# A nanobody against ribonuclease VapC

The target is ribonuclease VapC from Thermaceae: MEIPDLNVWFALLVPEHPFHSQALRYWEEAEDPALVRVTALGLLRLLTNPTAMDGKPLTVAEAWRVYRELRVASGVPLREEPPELEKVLEGFLSGVTPRLWTDAYLAAFALAGGYRLVSFDRDFLRFPGVPLKLLVP

The starting nanobody, numbered sequentially along its chain, is: DVQLVESGGGVVQPGGSLRLSCVASGYTGPFKTAGWYRQAPGKEREKVAHIIIASNADYADSAKGRFTISRDESKNTVYLQMNSLRPEDTAAYYCRAFFGGSSPAYWGQGTLVTVSS

Structure prediction before any mutation:
Amino acid sequence: MEIPDLNVWFALLVPEHPFHSQALRYWEEAEDPALVRVTALGLLRLLTNPTAMDGKPLTVAEAWRVYRELRVASGVPLREEPPELEKVLEGFLSGVTPRLWTDAYLAAFALAGGYRLVSFDRDFLRFPGVPLKLLVP
Amino acid sequence: DVQLVESGGGVVQPGGSLRLSCVASGYTGPFKTAGWYRQAPGKEREKVAHIIIASNADYADSAKGRFTISRDESKNTVYLQMNSLRPEDTAAYYCRAFFGGSSPAYWGQGTLVTVSS
Repeated sequence: MEIPDLNVWFALLVPEHPFHSQALRYWEEAEDPALVRVTALGLLRLLTNPTAMDGKPLTVAEAWRVYRELRVASGVPLREEPPELEKVLEGFLSGVTPRLWTDAYLAAFALAGGYRLVSFDRDFLRFPGVPLKLLVP
Repeated sequence: DVQLVESGGGVVQPGGSLRLSCVASGYTGPFKTAGWYRQAPGKEREKVAHIIIASNADYADSAKGRFTISRDESKNTVYLQMNSLRPEDTAAYYCRAFFGGSSPAYWGQGTLVTVSS
């Protein structure tokens, strides 16, 4: 069971993204990729953001449809927060800076829930013990 | 066994239109990705378009603005609407789909599109 981070989902859903081909290849081969709530919210924000979308953002309604189609048409589940997440997250605190809170949360989600985190970002290696699949551009 | 069956090919004049269909049988789950590829005589097979969800499609440069890929979620079917057809669009057109897991991509047998005056 795998949880792709925000940038993997964004690269998949934006064909002009420089890493779209790598995200697409991952998606086609993946067995059970899932969303986490924080990643789903981040995706909706990026899809509606003019800067992130190179001046062509989706409307709120369009972004919601993209998200719902991913959940329903493609059958991507939304995983609930593992009960022991905060205990695991406490073990990561030495690696957290103000910009890394969401990354640390997602790393703790993966470790506590028994998921493999999927990312382009080597910075996730700073969270020890997290099962990690690094996608290479 | 999953089978992909293409239809809708034929002979058309330059500037004409065709609508290709690809129906998956032998599998009832949603596909992850579906797409259309084409192969002209003596050439390598090339991507024309692919789709992940109804609102997310990608096109080869040669197809942009003329072709539209779409999917019917209720029928596990993918379409290629081809407008403003040119002689260089003459090829065998193949459907390709992934259904997830460790399963390989599935390919249809192809449908022939000929654009000539």

Every structure and every effect on binding described here is a computed prediction, not a measurement.

## CDR1 and CDR2 against the target's helices

We begin with I52T and I53P in CDR2. The binder's Ile52 rests against target Leu12, Leu24 and Trp27, and Ile53 against target Val66 and Glu69. Predicted affinity decreases sharply, and no reliable pose emerges. Threonine may be too polar for that hydrophobic patch, or proline may distort the loop.

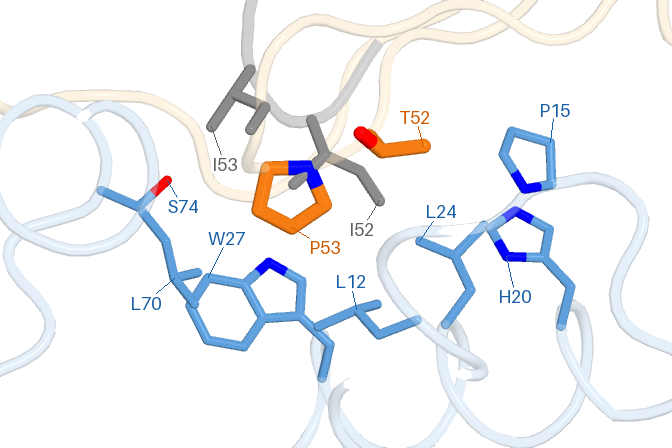
I52T and I53P near target Leu12, Leu24, Trp27 and Leu70, with old side chains gray, new ones orange and target residues blue. Throughout, dashed lines are the polar contacts of just the one model drawn; the discussion ignores those that don't recur across predictions.

Back on the starting design, we try P30W and I53L. Pro30, in CDR1, only grazes target Ala73 and Ser74, while Ile53 meets target Val66 and Glu69. Predicted binding is reduced. The complex is too uncertain to show whether the bulky tryptophan or the differently branched leucine is responsible.

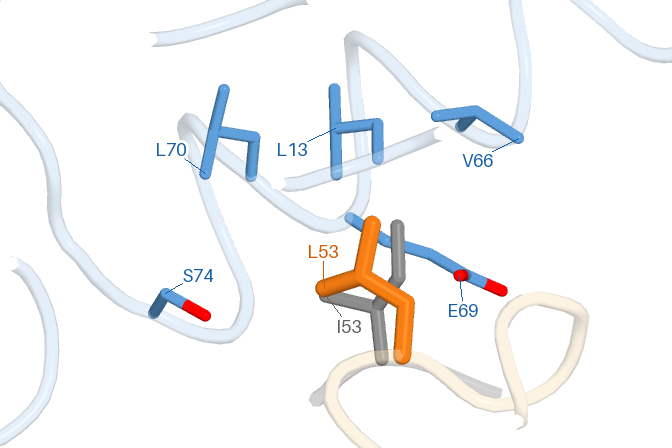
I53L beside target Leu13, Val66, Glu69 and Leu70.

Now take P30K, T33S and N56T. Pro30 makes little contact, Thr33 hydrogen-bonds to target Trp27 and touches Glu28, and Asn56 lies against target Leu13, bonding to its backbone. The combination is computed to be favorable and becomes the best design so far. Lys30 hydrogen-bonds to the backbone of target Val72 and Ala73, Ser33 and binder His50 both bond to target Glu28, and Thr56 covers target Leu13 and Pro15. These additions plausibly outweigh the lost bonds, including one from binder Ala54 to target Glu69.

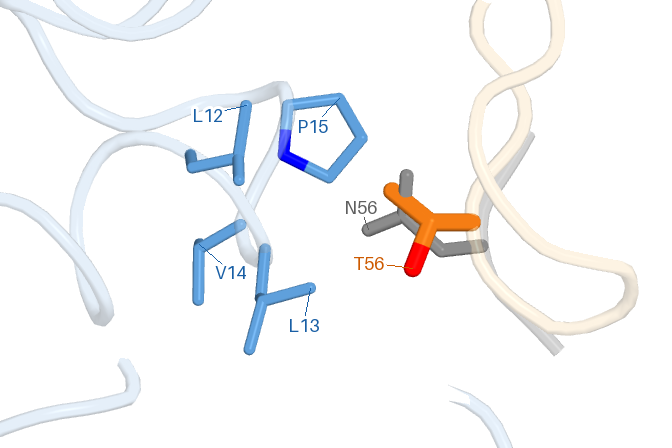
N56T beside target Leu12, Leu13, Val14 and Pro15.

## Around target Glu28 and Glu69

On that design we make S33K, S55K and S102Y. Ser33 bonds to target Glu28, Ser55 holds target Glu69 through both backbone and side chain, and Ser102 has no stable partner. Predicted affinity decreases greatly, with no dependable pose. Lysine might seem a natural match for glutamate, but these sites may need a short side chain more than a positive charge.

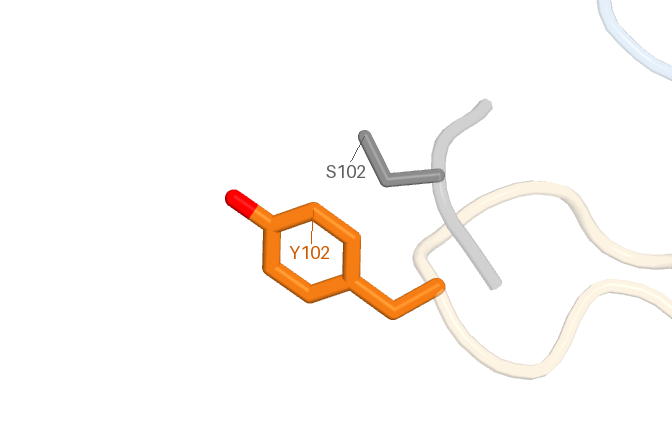
S102Y laid onto the earlier design's pose, with no target residue close enough to draw.

The next mutant carries S55D, R96Y and F98Y. Ser55 has its two bonds to target Glu69; in CDR3, Arg96 makes no lasting contact and Phe98 leans on target Glu28. The set is computed to be strongly unfavorable, and the binder cannot be placed with confidence. Repulsion between Asp55 and target Glu69 is one plausible cause.

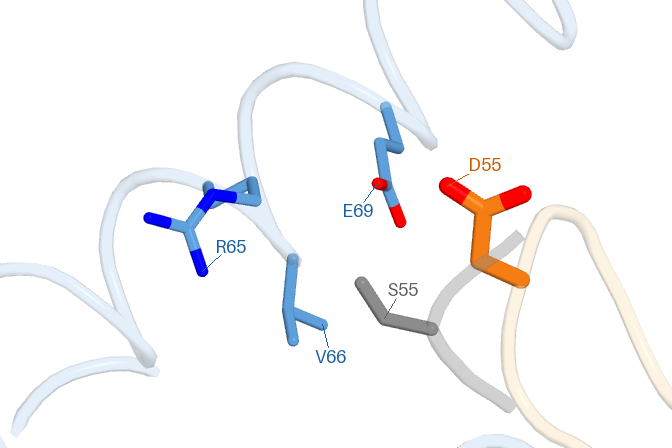
S55D laid onto the earlier design's pose, near target Arg65, Val66 and Glu69.

What about S55K with G100D? Ser55 is again bonded to target Glu69, and Gly100 just brushes target Glu28 and Ala30. Here predicted binding is reduced. Lys55 forms a salt bridge with target Glu62 and contacts Val66, but leaves Glu69, while Asp100 finds no steady partner. The salt bridge apparently cannot repay the lost bonds, an added negative charge near an acidic surface, or both.

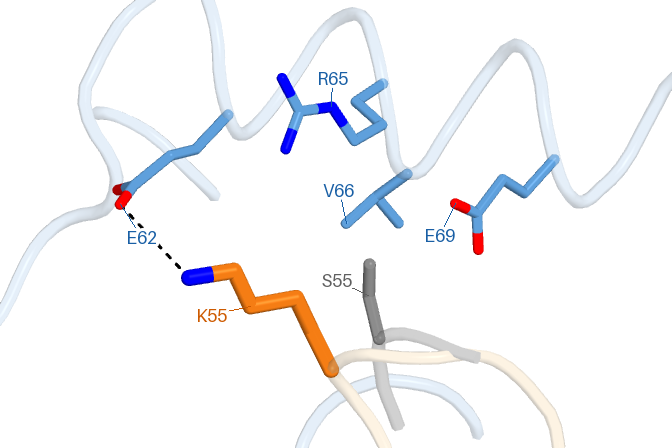
S55K among target Glu62, Arg65, Val66 and Glu69.

## The patch at target Leu12 and Trp27

Consider I52N, D58I and G100N. Ile52 sits on target Leu12, Leu24 and Trp27, Asp58 touches target Pro15, and Gly100 hardly reaches the target. There is a large decrease in predicted affinity, and no credible pose. As with threonine, a polar residue at 52 may suit the patch poorly, though the other substitutions could contribute.

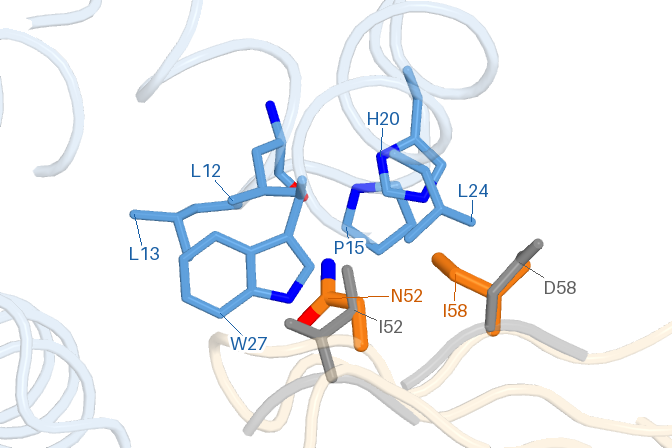
I52N and D58I laid onto the earlier design's pose, near target Leu12, Pro15, Leu24 and Trp27.

Staying in CDR2, we try I52V, A54G and S55L. Ile52 covers the hydrophobic patch, Ala54 skims target Glu69, and Ser55 bonds to it twice. This mutant is computed to be unfavorable. Val52 keeps target Leu12 and Trp27 but loses Leu24, Gly54 makes a backbone bond to target Glu69, and Leu55 lies against target Glu62, Arg65 and Val66. Every mutant replacing Ser55 has lowered predicted affinity, which suggests that its bonds matter.

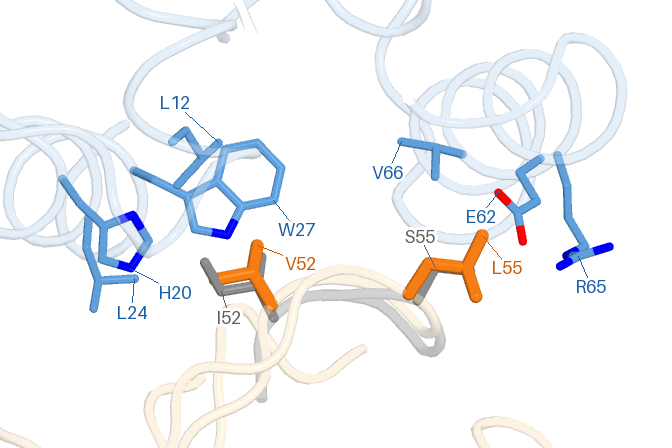
I52V and S55L with target Leu12, Leu24, Trp27, Glu62, Arg65 and Val66.

Next come S33K and I52V, replacing the serine bonded to target Glu28 and the isoleucine on target Leu12, Leu24 and Trp27. Predicted binding is greatly reduced. The pose shifts: Lys33 bonds to the backbone of target Trp27 and Ala30, while binder Lys32 loses its own backbone bond to Trp27. Val52 retains target Leu12 and Trp27 and adds a backbone bond to Ser74. The long Lys33 may be displacing its neighbor from that site.

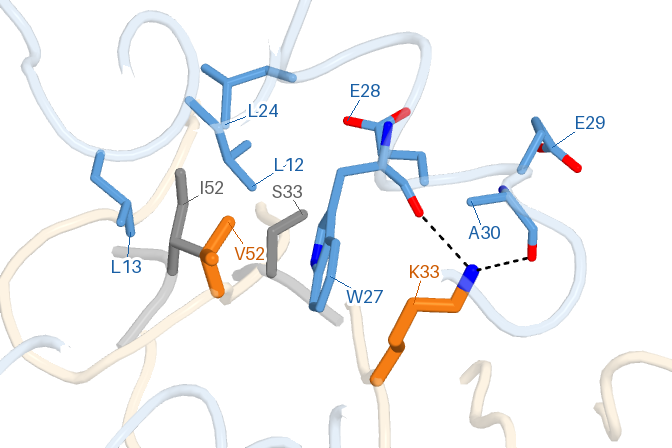
I52V and S33K with target Leu12, Leu24, Trp27, Glu28 and Ala30.

## The loops at target Pro33 and Val76

We turn to F31M and G100M, still on the design with Lys30, Ser33 and Thr56. Phe31 has no consistent contact, and Gly100 only skirts target Glu28 and Ala30. Predicted affinity increases, making this the best design so far. Met100 settles against target Pro33 and Val76, whereas Met31 merely grazes target Ala73 and Ser74. CDR1 also trades several contacts, with Ser33 switching from target Glu28 to Trp27. The new nonpolar packing at 100 is the likeliest gain, although it is not tested alone.

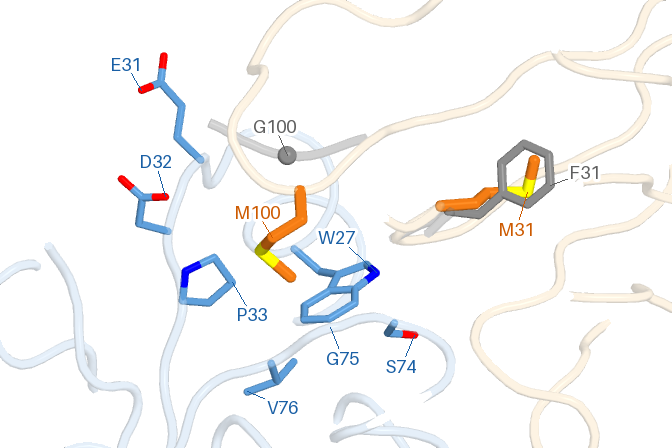
G100M and F31M near target Trp27, Pro33, Ser74 and Val76, with the old binder laid onto the new pose.

From there we make T56A, F98Y and M100W. Thr56 covers target Leu13 and Pro15, Phe98 meets target Glu28, and Met100 contacts target Pro33 and Val76. The result is computed to be strongly unfavorable. Ala56 loses target Pro15 and Tyr98 stays on Glu28. Trp100 keeps methionine's partners, adds target Trp27 and bonds to the backbone of Ser74. Binder Lys32 and Arg71 each lose a hydrogen bond, so the rigid ring may disturb its surroundings, but the contacts do not explain so large a drop.

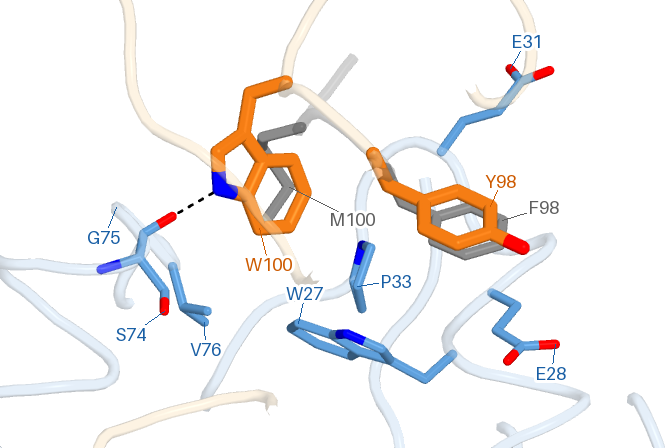
M100W and F98Y near target Trp27, Glu28, Pro33, Ser74 and Val76.

## CDR2 and CDR3 across the helices and loops

Keeping Met100, we try I52V, I53T and A57T. Ile52 lies on its hydrophobic patch, Ile53 now contacts target Leu13, Val66 and Glu69, and Ala57 scarcely touches target Pro15. Predicted binding is improved, and all three substitutions carry forward. Thr53 hydrogen-bonds to target Glu69 and packs against Leu70, Val52 holds target Leu12 and Trp27, and Thr57 remains peripheral. Binder His50 gains a bond to target His20. Threonine probably suits 53 by offering the glutamate a hydroxyl while keeping isoleucine's branching. Valine is evidently tolerated at 52, so it may not have caused the earlier losses.

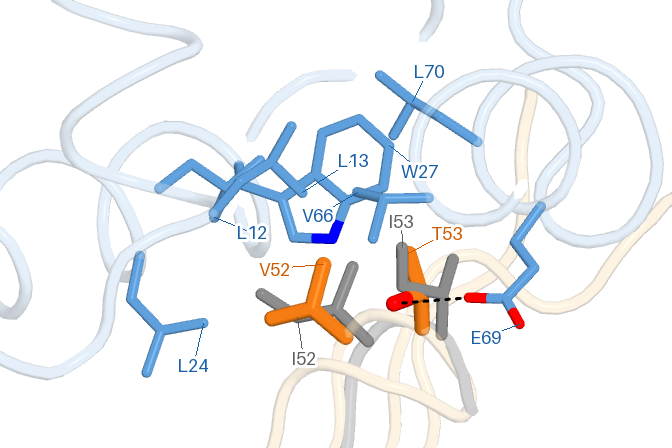
I52V and I53T with target Leu12, Trp27, Val66, Glu69 and Leu70.

On this design we introduce F98H and P104R. Phe98 rests on target Glu28, and Pro104 has no stable contact. Again predicted affinity increases, giving a new best design so far. His98 keeps the packing and adds a hydrogen bond to the backbone of target Glu28, while binder Arg96 forms a salt bridge with that glutamate. A smaller, polar ring may fit here better than phenylalanine or tyrosine. Arg104 finds no steady partner, though its charge could complement this acidic region from a distance.

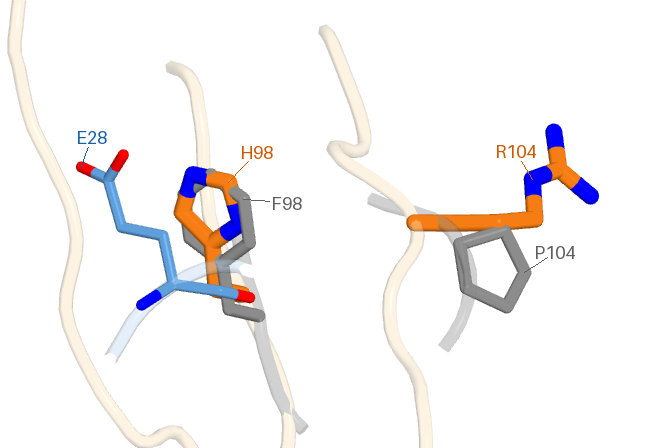
F98H and P104R with target Glu28.

Now we test S33V, M100V and S102N. Ser33 at this point only brushes target Trp27 and Glu28, Met100 contacts target Pro33 and Val76, and Ser102 skims target Glu28 through Glu31. Predicted binding is reduced. Val33 packs against target Trp27 and Glu28, and Asn102 remains marginal, but Val100 loses both of methionine's partners. Valine is probably too short to reach them.

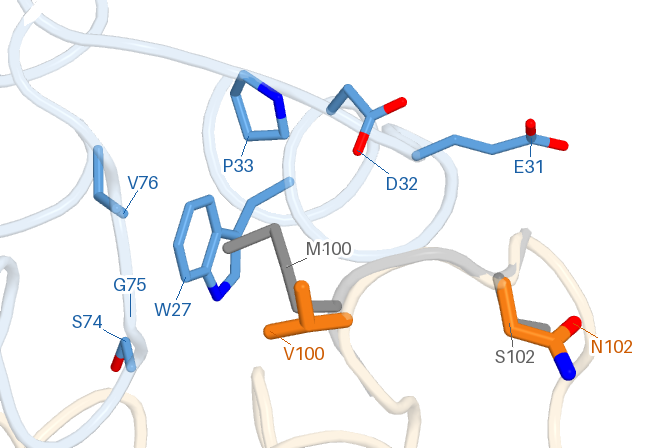
M100V and S102N near target Glu31, Pro33, Ser74 and Val76.

Returning to the best design so far, we make V52Y, A54R and G101P. Val52 contacts target Leu12 and Trp27, Ala54 grazes target Glu69, and Gly101 shares a backbone hydrogen bond with target Glu31. Predicted affinity decreases steeply. Tyr52 leaves target Leu12 for Leu24, Trp27 and Glu28, Arg54 touches target Glu69 without a salt bridge, and Pro101 bonds to target Asp32 instead. Binder His50 loses target His20 and Leu24, suggesting that tyrosine crowds the patch.

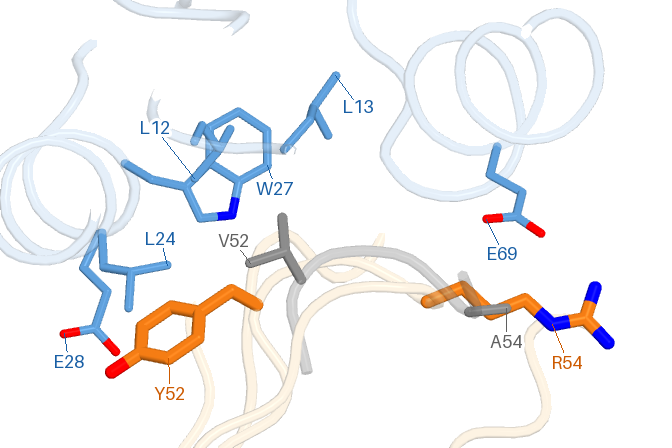
V52Y and A54R with target Leu12, Leu24, Trp27, Glu28 and Glu69.

## The whole interface

The best design overall is the mutant that added F98H and P104R: DVQLVESGGGVVQPGGSLRLSCVASGYTGKMKSAGWYRQAPGKEREKVAHIVTASTTDYADSAKGRFTISRDESKNTVYLQMNSLRPEDTAAYYCRAHFMGSSRAYWGQGTLVTVSS

It also carries P30K, F31M, T33S, I52V, I53T, N56T, A57T and G100M. Its predicted binding is greatly improved over the start, and the modelled interface is confident.

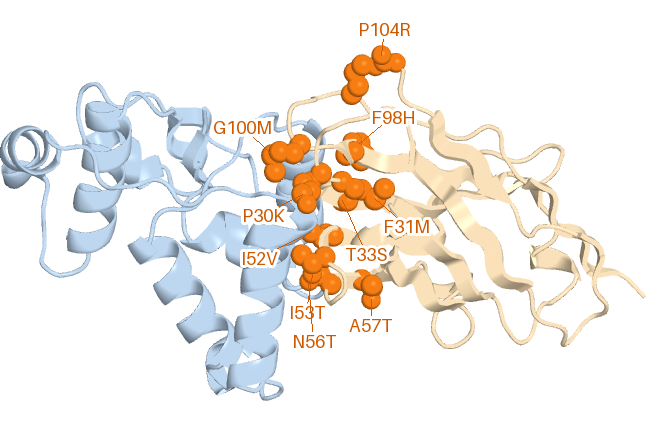
The final complex, with the target pale blue, the binder pale orange and side chains that differ from the start as orange spheres.

What does this target want? Since substitutions always came in groups, each preference is an inference. The predictions favor a compact hydrophobic residue at binder position 52, against target Leu12 and Trp27, and small hydroxyl side chains at 53 and 55, bonded to target Glu69. Alongside them, His50 meets target His20 and Leu24, and Thr56 covers target Leu13 and Pro15.

In CDR1 they favor Lys30 along target Ala73 to Gly75, Lys32 bonded to the backbone around target Trp27, and a small serine at 33. In CDR3 they favor Arg96 and His98 at target Glu28, Gly101 paired with the backbone of target Glu31, and a long, flexible, nonpolar side chain at 100 for target Pro33 and Val76.

They argue against polar or bulky residues at 52, lysine at 33, replacing Ser55, tyrosine at 98, and short or very bulky side chains at 100. Throughout, the predictions favor side chains that add a contact while leaving their neighbors room to bind.